# Substitutions in a minibinder against a bacterial DUF2513 domain-containing protein

Target sequence: MEKISIQQLMKLYLDTMDKCGVYLLNESDQVIAHHIFEEFDTGVISFLHINSLQALYDAGWITNEVVCKSSALRTLVMELQQGKEWNIYAVRHSPSWRKVLELADEIKKDNTWDTFI

Starting binder, 71 residues: SVQERLRALRERVRDFMEALEEAGEPEAADEVDAFFRVFFQNLTPDNMERALDLATRRLERLERAFRRRRQ

Here is the predicted structure of the unmutated complex.
């Protein structure tokens, strides 16, 4: 099969978003390193890419607002990858990282899977 | 070269998927397939080397986990 299902793509997206959030400030250095610098980093490149977001949007799985916020999150993270704040200390203390962690939480509150209880 | 690294990584992913299927883990093979298909589709020239490093490390972690549960 040359393409994956939209359900698989959504799972990859959700798994990526689960690896970033304010909760990390209460986790060990090892958890932060694994979640941010391995899992989230990989997912930001691929599953927050506009190609992936557009496919989820076209299929009706995320809103345009979630697309915009996810694209903004990707931009912020890729800027951090290029700078001097790509380390655990920065994740805990940097204002730029605080924006990232809070935006990830904002996105997860906006995703629809929790809004239909 | 970057192209040789990409080809080698694609082959290694395929070999790992086959190993998972032979071990009776077809759902795990499907997850690996989905992850790496999207990953390879979204590569760009400006992030290629960094992305290949990340992908290689991820595959190595998955392979190690597989070997541990096969003990």
């Amino acid at each position: 099969m040359e393409k994956i299902s939209i359900q698989q793509l959504m799972k990859l997206y959700l798994d990526t978003m689960d690896k970033c959030g304010v909760y990390l400030l209460n986790e060990s250095d090892q958890v932060i390193a694994h979640h941010i610098f391995e899992e989230f980093d990989t997912g930001v490149i691929s599953f927050l890419h506009i190609n992936s977001l557009q496919a989820l949007y076209d299929a009706g799985w995320i809103t345009n607002e979630v697309v915009c916020k996810s694209s903004a999150l990707r931009t912020l993270v890729m800027e951090l990858q290029q700078g001097k704040e790509w380390n655990i200390y920065a994740v805990r203390h940097s204002p730029s990282w605080r924006k990232v962690l809070e935006l990830a939480d904002e996105i997860k509150k906006d995703n629809t899977w929790d809004t239909f209880i | 070269s970057v192209q040789e690294r990409l080809r080698a990584l694609r082959e290694r992913v395929r070999d790992f998927m086959e190993a998972l299927e032979e071990a009776g883990e077809p759902e795990a093979a499907d997850e690996v397939d989905a992850f790496f298909r999207v990953f390879f589709q979204n590569l760009t020239p400006d992030n290629m080397e960094r992305a290949l490093d990340l992908a290689t490390r991820r595959l190595e972690r998955l392979e190690r986990a597989f070997r541990r549960r096969r003990q």

The site comprised the target's N-terminal tail (M1 to I4), a hydrophobic patch (L9, L12, F47), an acidic stretch (E38, E39, D41) and polar residues including S46, N51, S52 and Q81. Binder helix 2 lay against the tail and the patch, while helix 3 faced the acidic stretch.

All structures and outcomes here were computed by a predictive model, not measured. Each variant was built on the template, meaning the best design up to that point, and compared with it.

## N42->M + R50->V

Binder N42, on helix 2, hydrogen-bonded to target N51, S52 and the S46 backbone, and touched H49. Binder R50, on helix 3, formed a salt bridge with target D41 and rested against Q81.

Computed binding went down sharply. The model could no longer place the binder with confidence. Losing polar side chains on both helices probably removed anchoring points, though neither substitution was isolated.

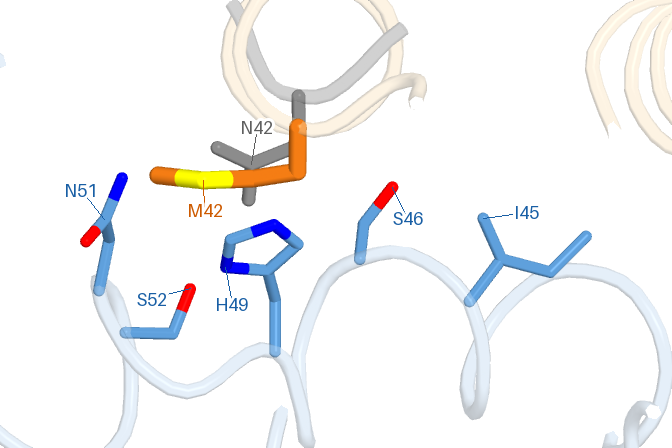
N42->M near target I45, S46, H49, N51 and S52, with the old side chain gray, the new one orange and target residues blue. Only one of the repeated predictions is pictured each time, with dashes for its possible hydrogen bonds; some don't hold up in repeat predictions, and the text doesn't count them.

## D30->E

Binder D30, on helix 2, only grazed target Q8. The substitution was predicted to be tolerated, with no clear gain, and was not kept. Glutamate also just brushed Q8, so its extra length apparently added little.

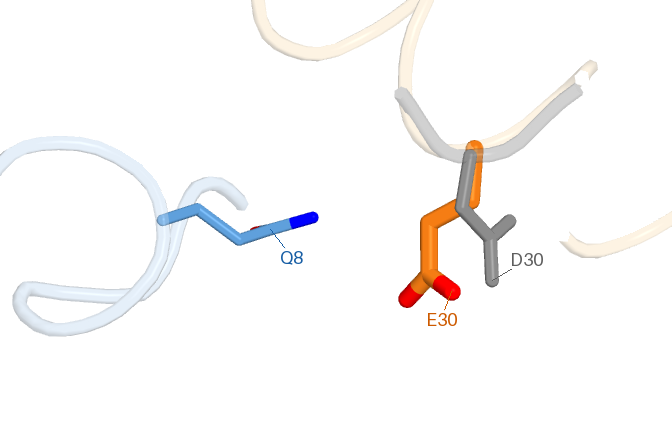
D30->E beside target Q8.

## A34->L

Binder A34, on helix 2, sat against target I4 and Q8. With leucine, the design was less likely to bind, by the model.

L34 additionally reached target L12. On helix 3, binder R57 gained a salt bridge to target E38, while R61 lost its packing there. The extra bulk may have shifted how the helices sat.

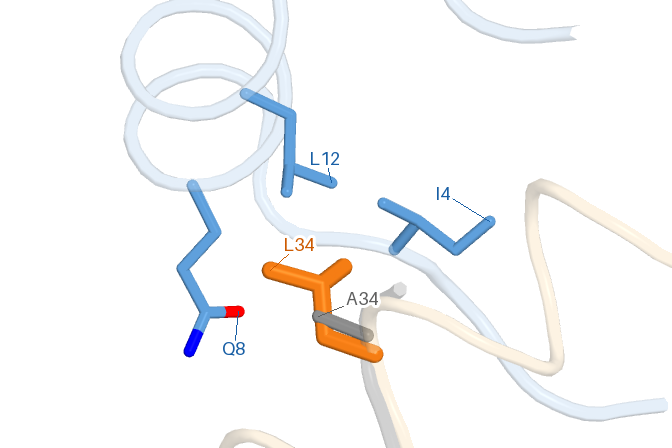
A34->L with target I4, Q8 and L12.

## R61->S

Binder R61, on helix 3, lay against target H34 and E38 and formed salt bridges with E38 and E39. Serine was predicted to be damaging.

S61 made no lasting contact, and the bridge between binder R58 and target E39 also disappeared. Serine presumably lacked the reach and charge to engage the acidic stretch.

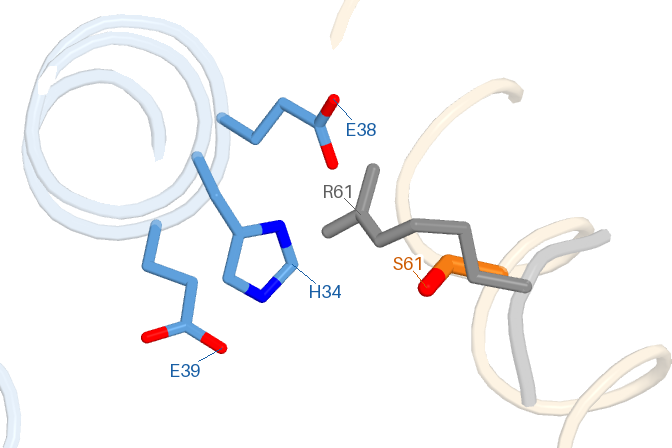
R61->S with target H34, E38 and E39.

## R61->A

The same arginine, with its contacts to target H34, E38 and E39, was changed to alanine. Computed binding went down. A61 had no stable partner, and binder R58 again let go of target E39. The agreement with serine suggested that losing arginine mattered more than which small residue replaced it.

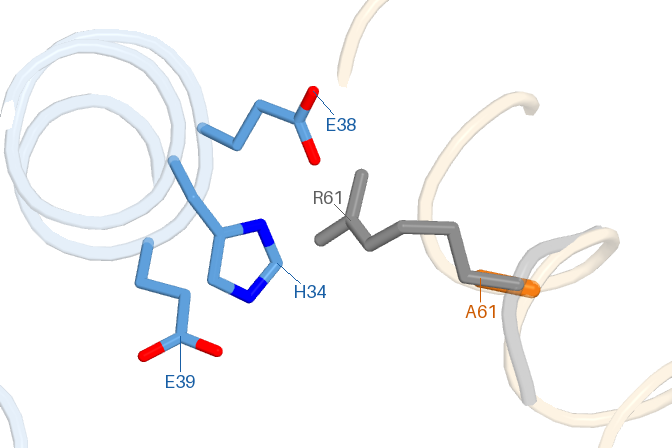
R61->A with target H34, E38 and E39.

## R37->Y

Binder R37, on helix 2, hydrogen-bonded to the backbone of target M1 and touched E2 and I4. Tyrosine was predicted to be advantageous, and this variant became the template.

Y37 hydrogen-bonded to the target backbone at M1 and E2 and lay against M1, K3 and I4, although binder F39 lost contact with target T42. The flat ring probably gave the tail a broader surface to settle on.

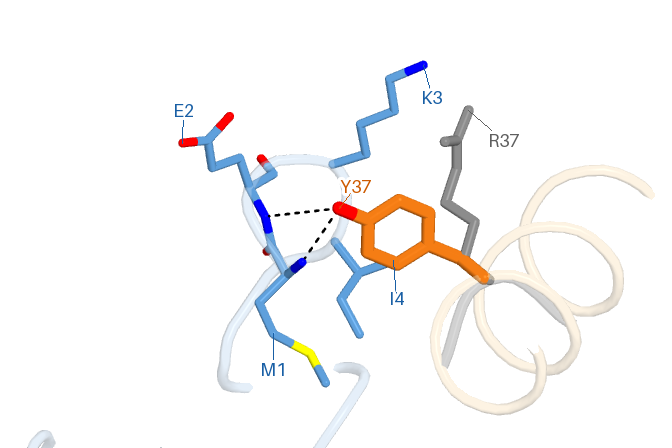
R37->Y with target M1, E2, K3 and I4.

## F39->L

In the new template, binder F39, on helix 2, only skimmed target S46. Leucine lowered computed binding.

L39 made glancing contact with target T42, S46 and F47, while binder V38 gained contact with target L12, and binder R50 with target I45. These changes did not explain the decline.

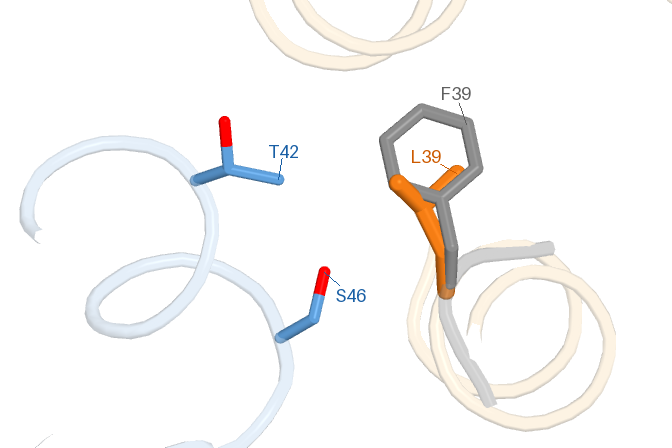
F39->L near target T42 and S46.

## R50->N

Binder R50 paired with target D41 and leaned on Q81. By the model, the asparagine variant was less likely to bind.

N50 hydrogen-bonded to Q81 but left D41. The binder backbone at V38 and F39 gained hydrogen bonds to target S46, while binder A34 parted from target Q8. The new bonds apparently could not make up for a long, positive side chain near D41.

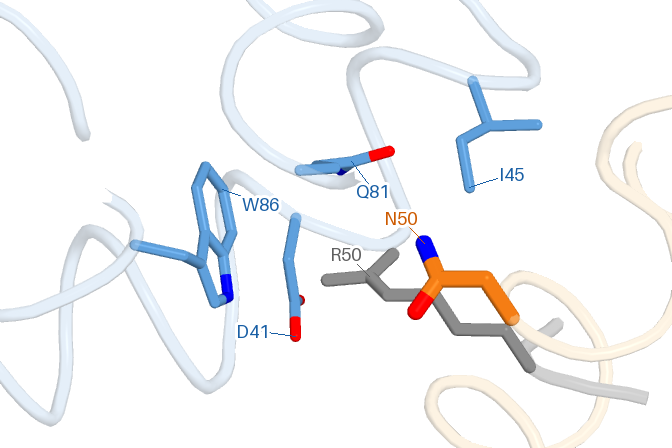
R50->N with target D41, I45, Q81 and W86.

## F35->L + R57->M

Binder F35, on helix 2, nestled against target L12, T42 and F47, and binder R57, on helix 3, grazed target E38. The pair was predicted to be severely damaging.

L35 kept L12 and F47 but not T42. M57 rested on E38, and binder R58 traded its salt bridge with target E39 for simple packing. Losing the ring at 35, the charge at 57, or both could have been responsible.

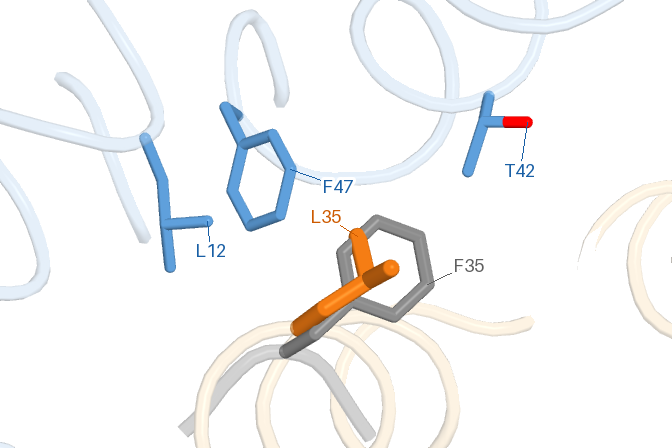
F35->L with target L12, T42 and F47.

## Y37->R + N47->A

Binder Y37 held the target's tail from M1 to I4, and N47, in a binder loop, lightly touched target M78 and Q81. Computed binding fell steeply.

R37 still hydrogen-bonded to the M1 and E2 backbone, but its packing shifted from M1 to E2. A47 brushed only M78. Undoing the earlier tyrosine substitution probably contributed, although the share due to the loop change remained unknown.

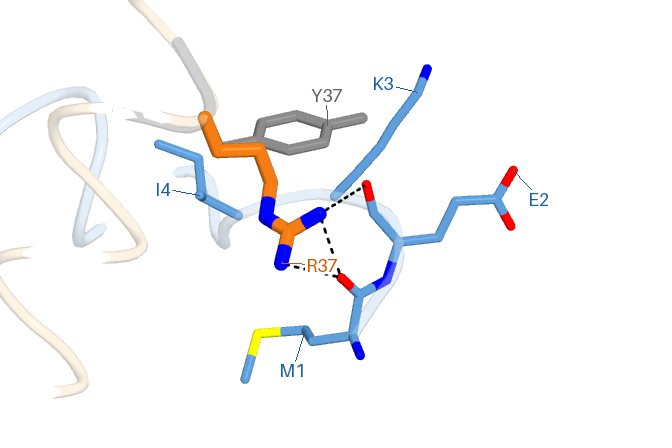
Y37->R with target M1, E2, K3 and I4.

## F39->H

Binder F39, still in marginal contact with target S46, was replaced by histidine. Computed binding went up, and H39 joined Y37 in the template.

H39 pressed against S46 and hydrogen-bonded to it, and binder N42 also closed in on that serine. A ring with polar nitrogens likely suited this spot because it offered a side-chain hydrogen bond, which neither phenylalanine nor leucine could.

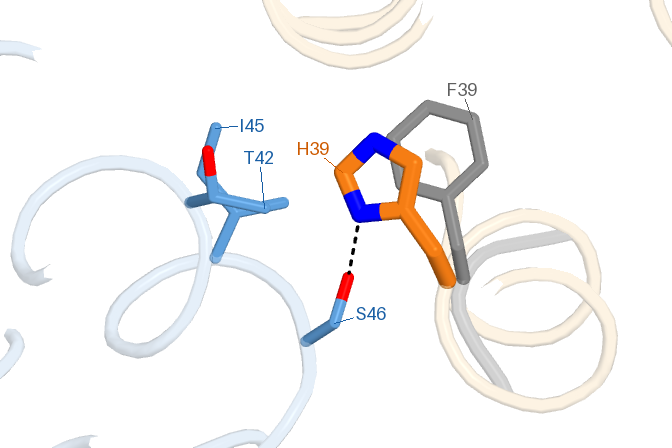
F39->H with target T42, I45 and S46.

## N42->V + R50->K

Binder N42 hydrogen-bonded to target S46, N51 and S52 and touched H49. Binder R50 bridged to target D41 and, in this template, hydrogen-bonded to Q81. Together the substitutions were predicted to be damaging.

V42 touched target I45, S46 and H49 without hydrogen bonds. K50 kept the salt bridge but lost the hydrogen bond to Q81. The missing polar bonds were a plausible cause, though the cost could not be assigned to either position.

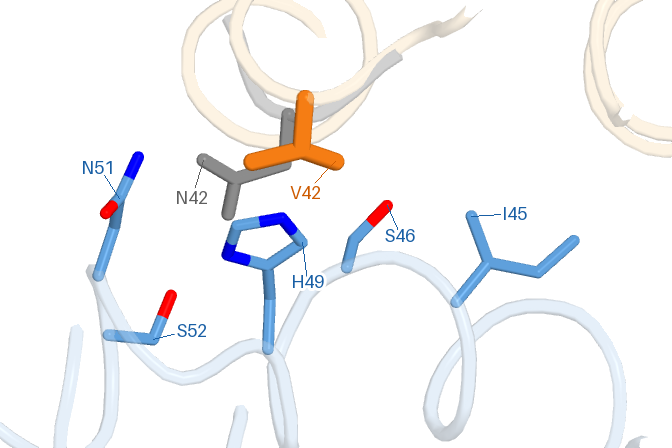
N42->V with target I45, S46, H49, N51 and S52.

## F35->Y

Binder F35 contacted target L12, T42 and F47. Tyrosine left computed binding about level, and the template stayed as it was. Y35 kept the same partners, suggesting that the site had room for a hydroxyl but little use for it.

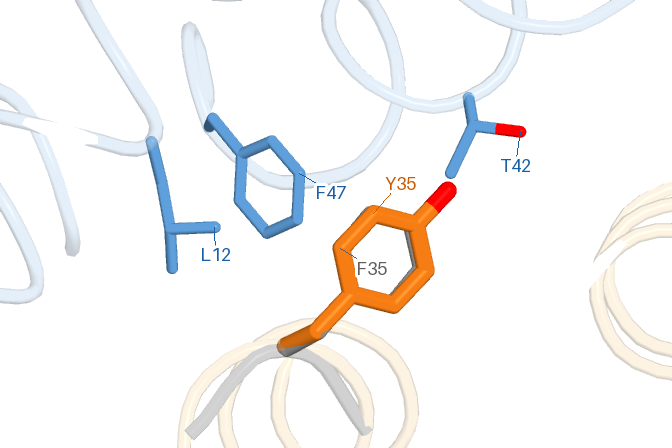
F35->Y with target L12, T42 and F47.

## Y37->M + L54->F

Binder Y37 now lay against target K3 and I4, and binder L54, on helix 3, against target D41. This variant was much less likely to bind, by the model.

M37 touched target M1 and I4. F54 spread across target D41, I45 and Q81, while binder R50 lost both its salt bridge to D41 and its hydrogen bond to Q81. Phenylalanine may have displaced that arginine, but removing the ring at 37 could also have mattered.

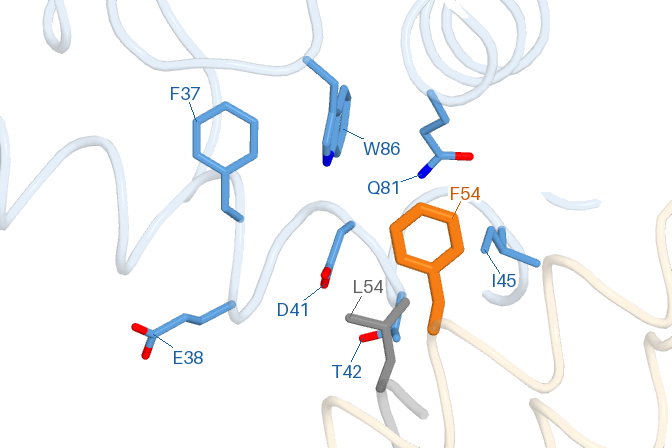
L54->F among target F37, E38, D41, T42, I45, Q81 and W86.

## R50->Y

Binder R50, bonded to target D41 and Q81, was exchanged for tyrosine. Computed binding declined.

Y50 lay against target I45 and Q81 but made neither polar bond. Further along helix 3, binder R57 lost its bridge to target E38. As with asparagine, a neutral side chain seemed a poor replacement beside acidic D41.

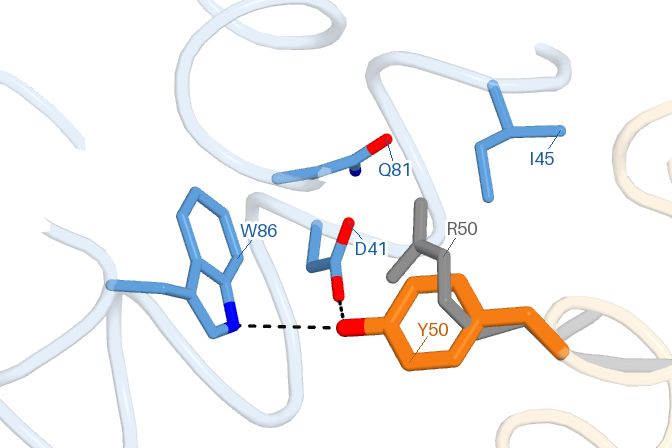
R50->Y with target D41, I45, Q81 and W86.

## E21->R

Binder E21, on helix 1, had no persistent contact with the target. The charge reversal was predicted to be tolerated but brought no advantage, so it was not carried forward. R21 found no partner either, probably because the position lay outside the interface.

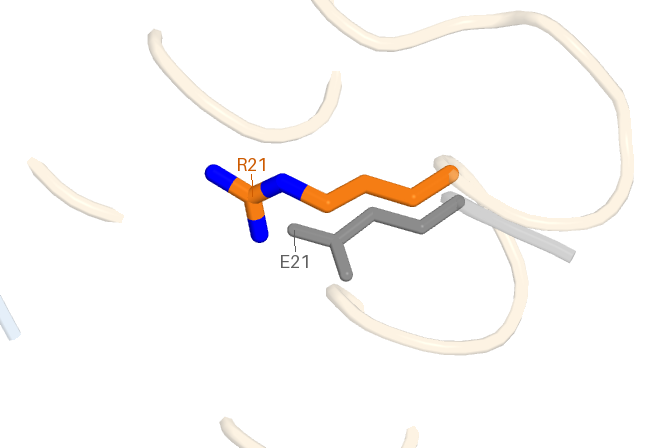
E21->R, with no target residue near enough to be drawn.

## D33->N + F35->H

Binder D33, on helix 2, had no stable target contact, while binder F35 touched target L12, T42 and F47. The combination was predicted to be advantageous and became the template.

N33 lay against target M1 and E2 and hydrogen-bonded to the E2 backbone, whereas H35 retained only F47. Binder R10 and V13, on helix 1, now reached target M1, and binder D30 hydrogen-bonded to target Q8. Removing a negative charge near E2 may have let the tail come closer, but neither substitution was tested alone.

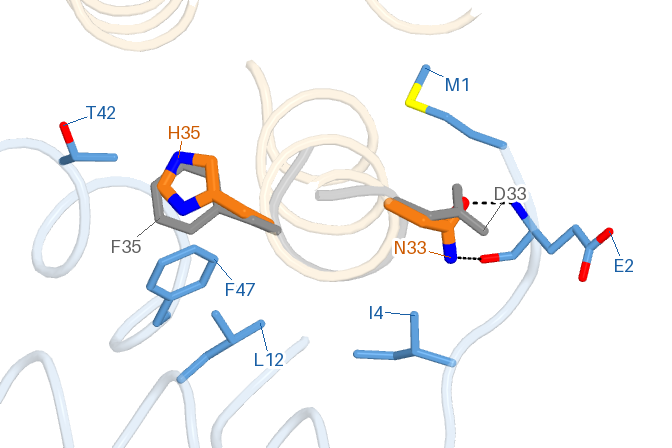
D33->N + F35->H with target M1, E2, I4, L12, T42 and F47.

## N47->Y + R58->A

Binder N47 skimmed target I45, R74 and M78, and binder R58, on helix 3, formed a salt bridge with target E39. Computed binding went down by a wide margin.

Y47 settled on M78, while A58 lost the bridge and only grazed target T42. Farther away, binder R10 and N33 parted from target M1, and binder D30 from target Q8. The lost charge pair, the bulkier loop residue, or both may have shifted the binder.

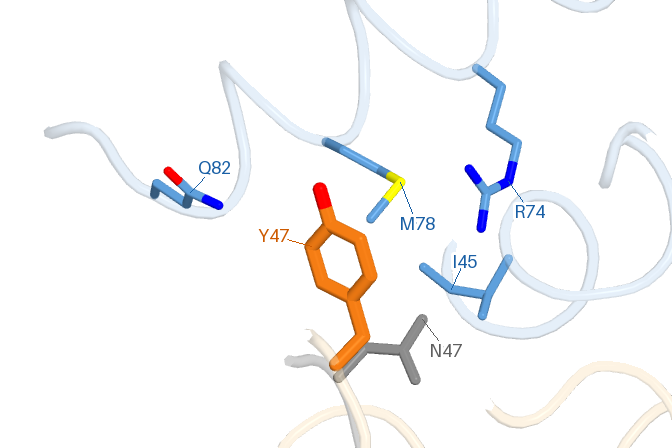
N47->Y with target I45, R74, M78 and Q82.

## The final design: D33->N + F35->H + R37->Y + F39->H

Best sequence overall: SVQERLRALRERVRDFMEALEEAGEPEAADEVNAHFYVHFQNLTPDNMERALDLATRRLERLERAFRRRRQ

By the model, this design was far more likely to bind than the starting one, and its interface was predicted with confidence. All the retained substitutions lay on helix 2.

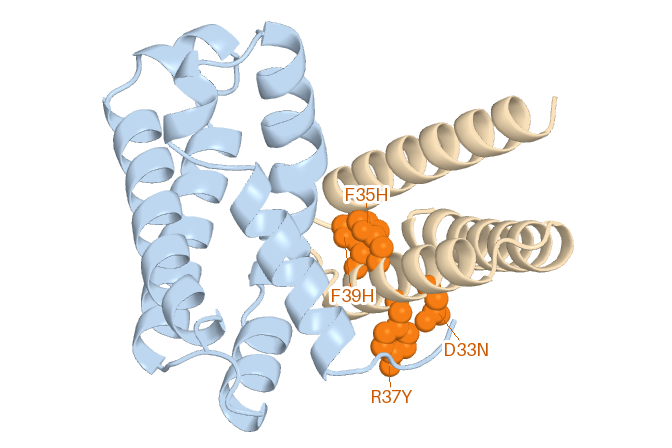
The final complex, with the target pale blue, the binder pale orange and side chains that differ from the start as orange spheres.

## What the predictions favored for this target

At the target's tail, the predictions favored tyrosine over arginine at binder position 37. Its packing persisted in the final complex while its early hydrogen bonds did not, pointing to the ring as the useful feature. Neutral N33 was favored jointly with H35. At the hydrophobic patch, the best designs kept a small A34, the never-varied V38 and a ring at 35. Near target S46, N51 and S52, hydrogen-bonding side chains were preferred: histidine at binder position 39 and, on evidence from paired substitutions only, asparagine at 42.

Along the acidic stretch, the predictions favored long, positive side chains. Single substitutions supported binder R61 and R50, although R50 held only target Q81 in the final complex. Support for binder R57 and R58 came from paired substitutions and their final salt bridges to target E38 and E39.

The binder changes to avoid, by the model, were neutral replacements for those arginines, leucine at 34 or 39 and, less certainly, hydrophobic residues at 42 or bulky rings at 47 and 54. Extra nonpolar contact often accompanied lower computed binding, particularly when a salt bridge or hydrogen bond was lost in exchange.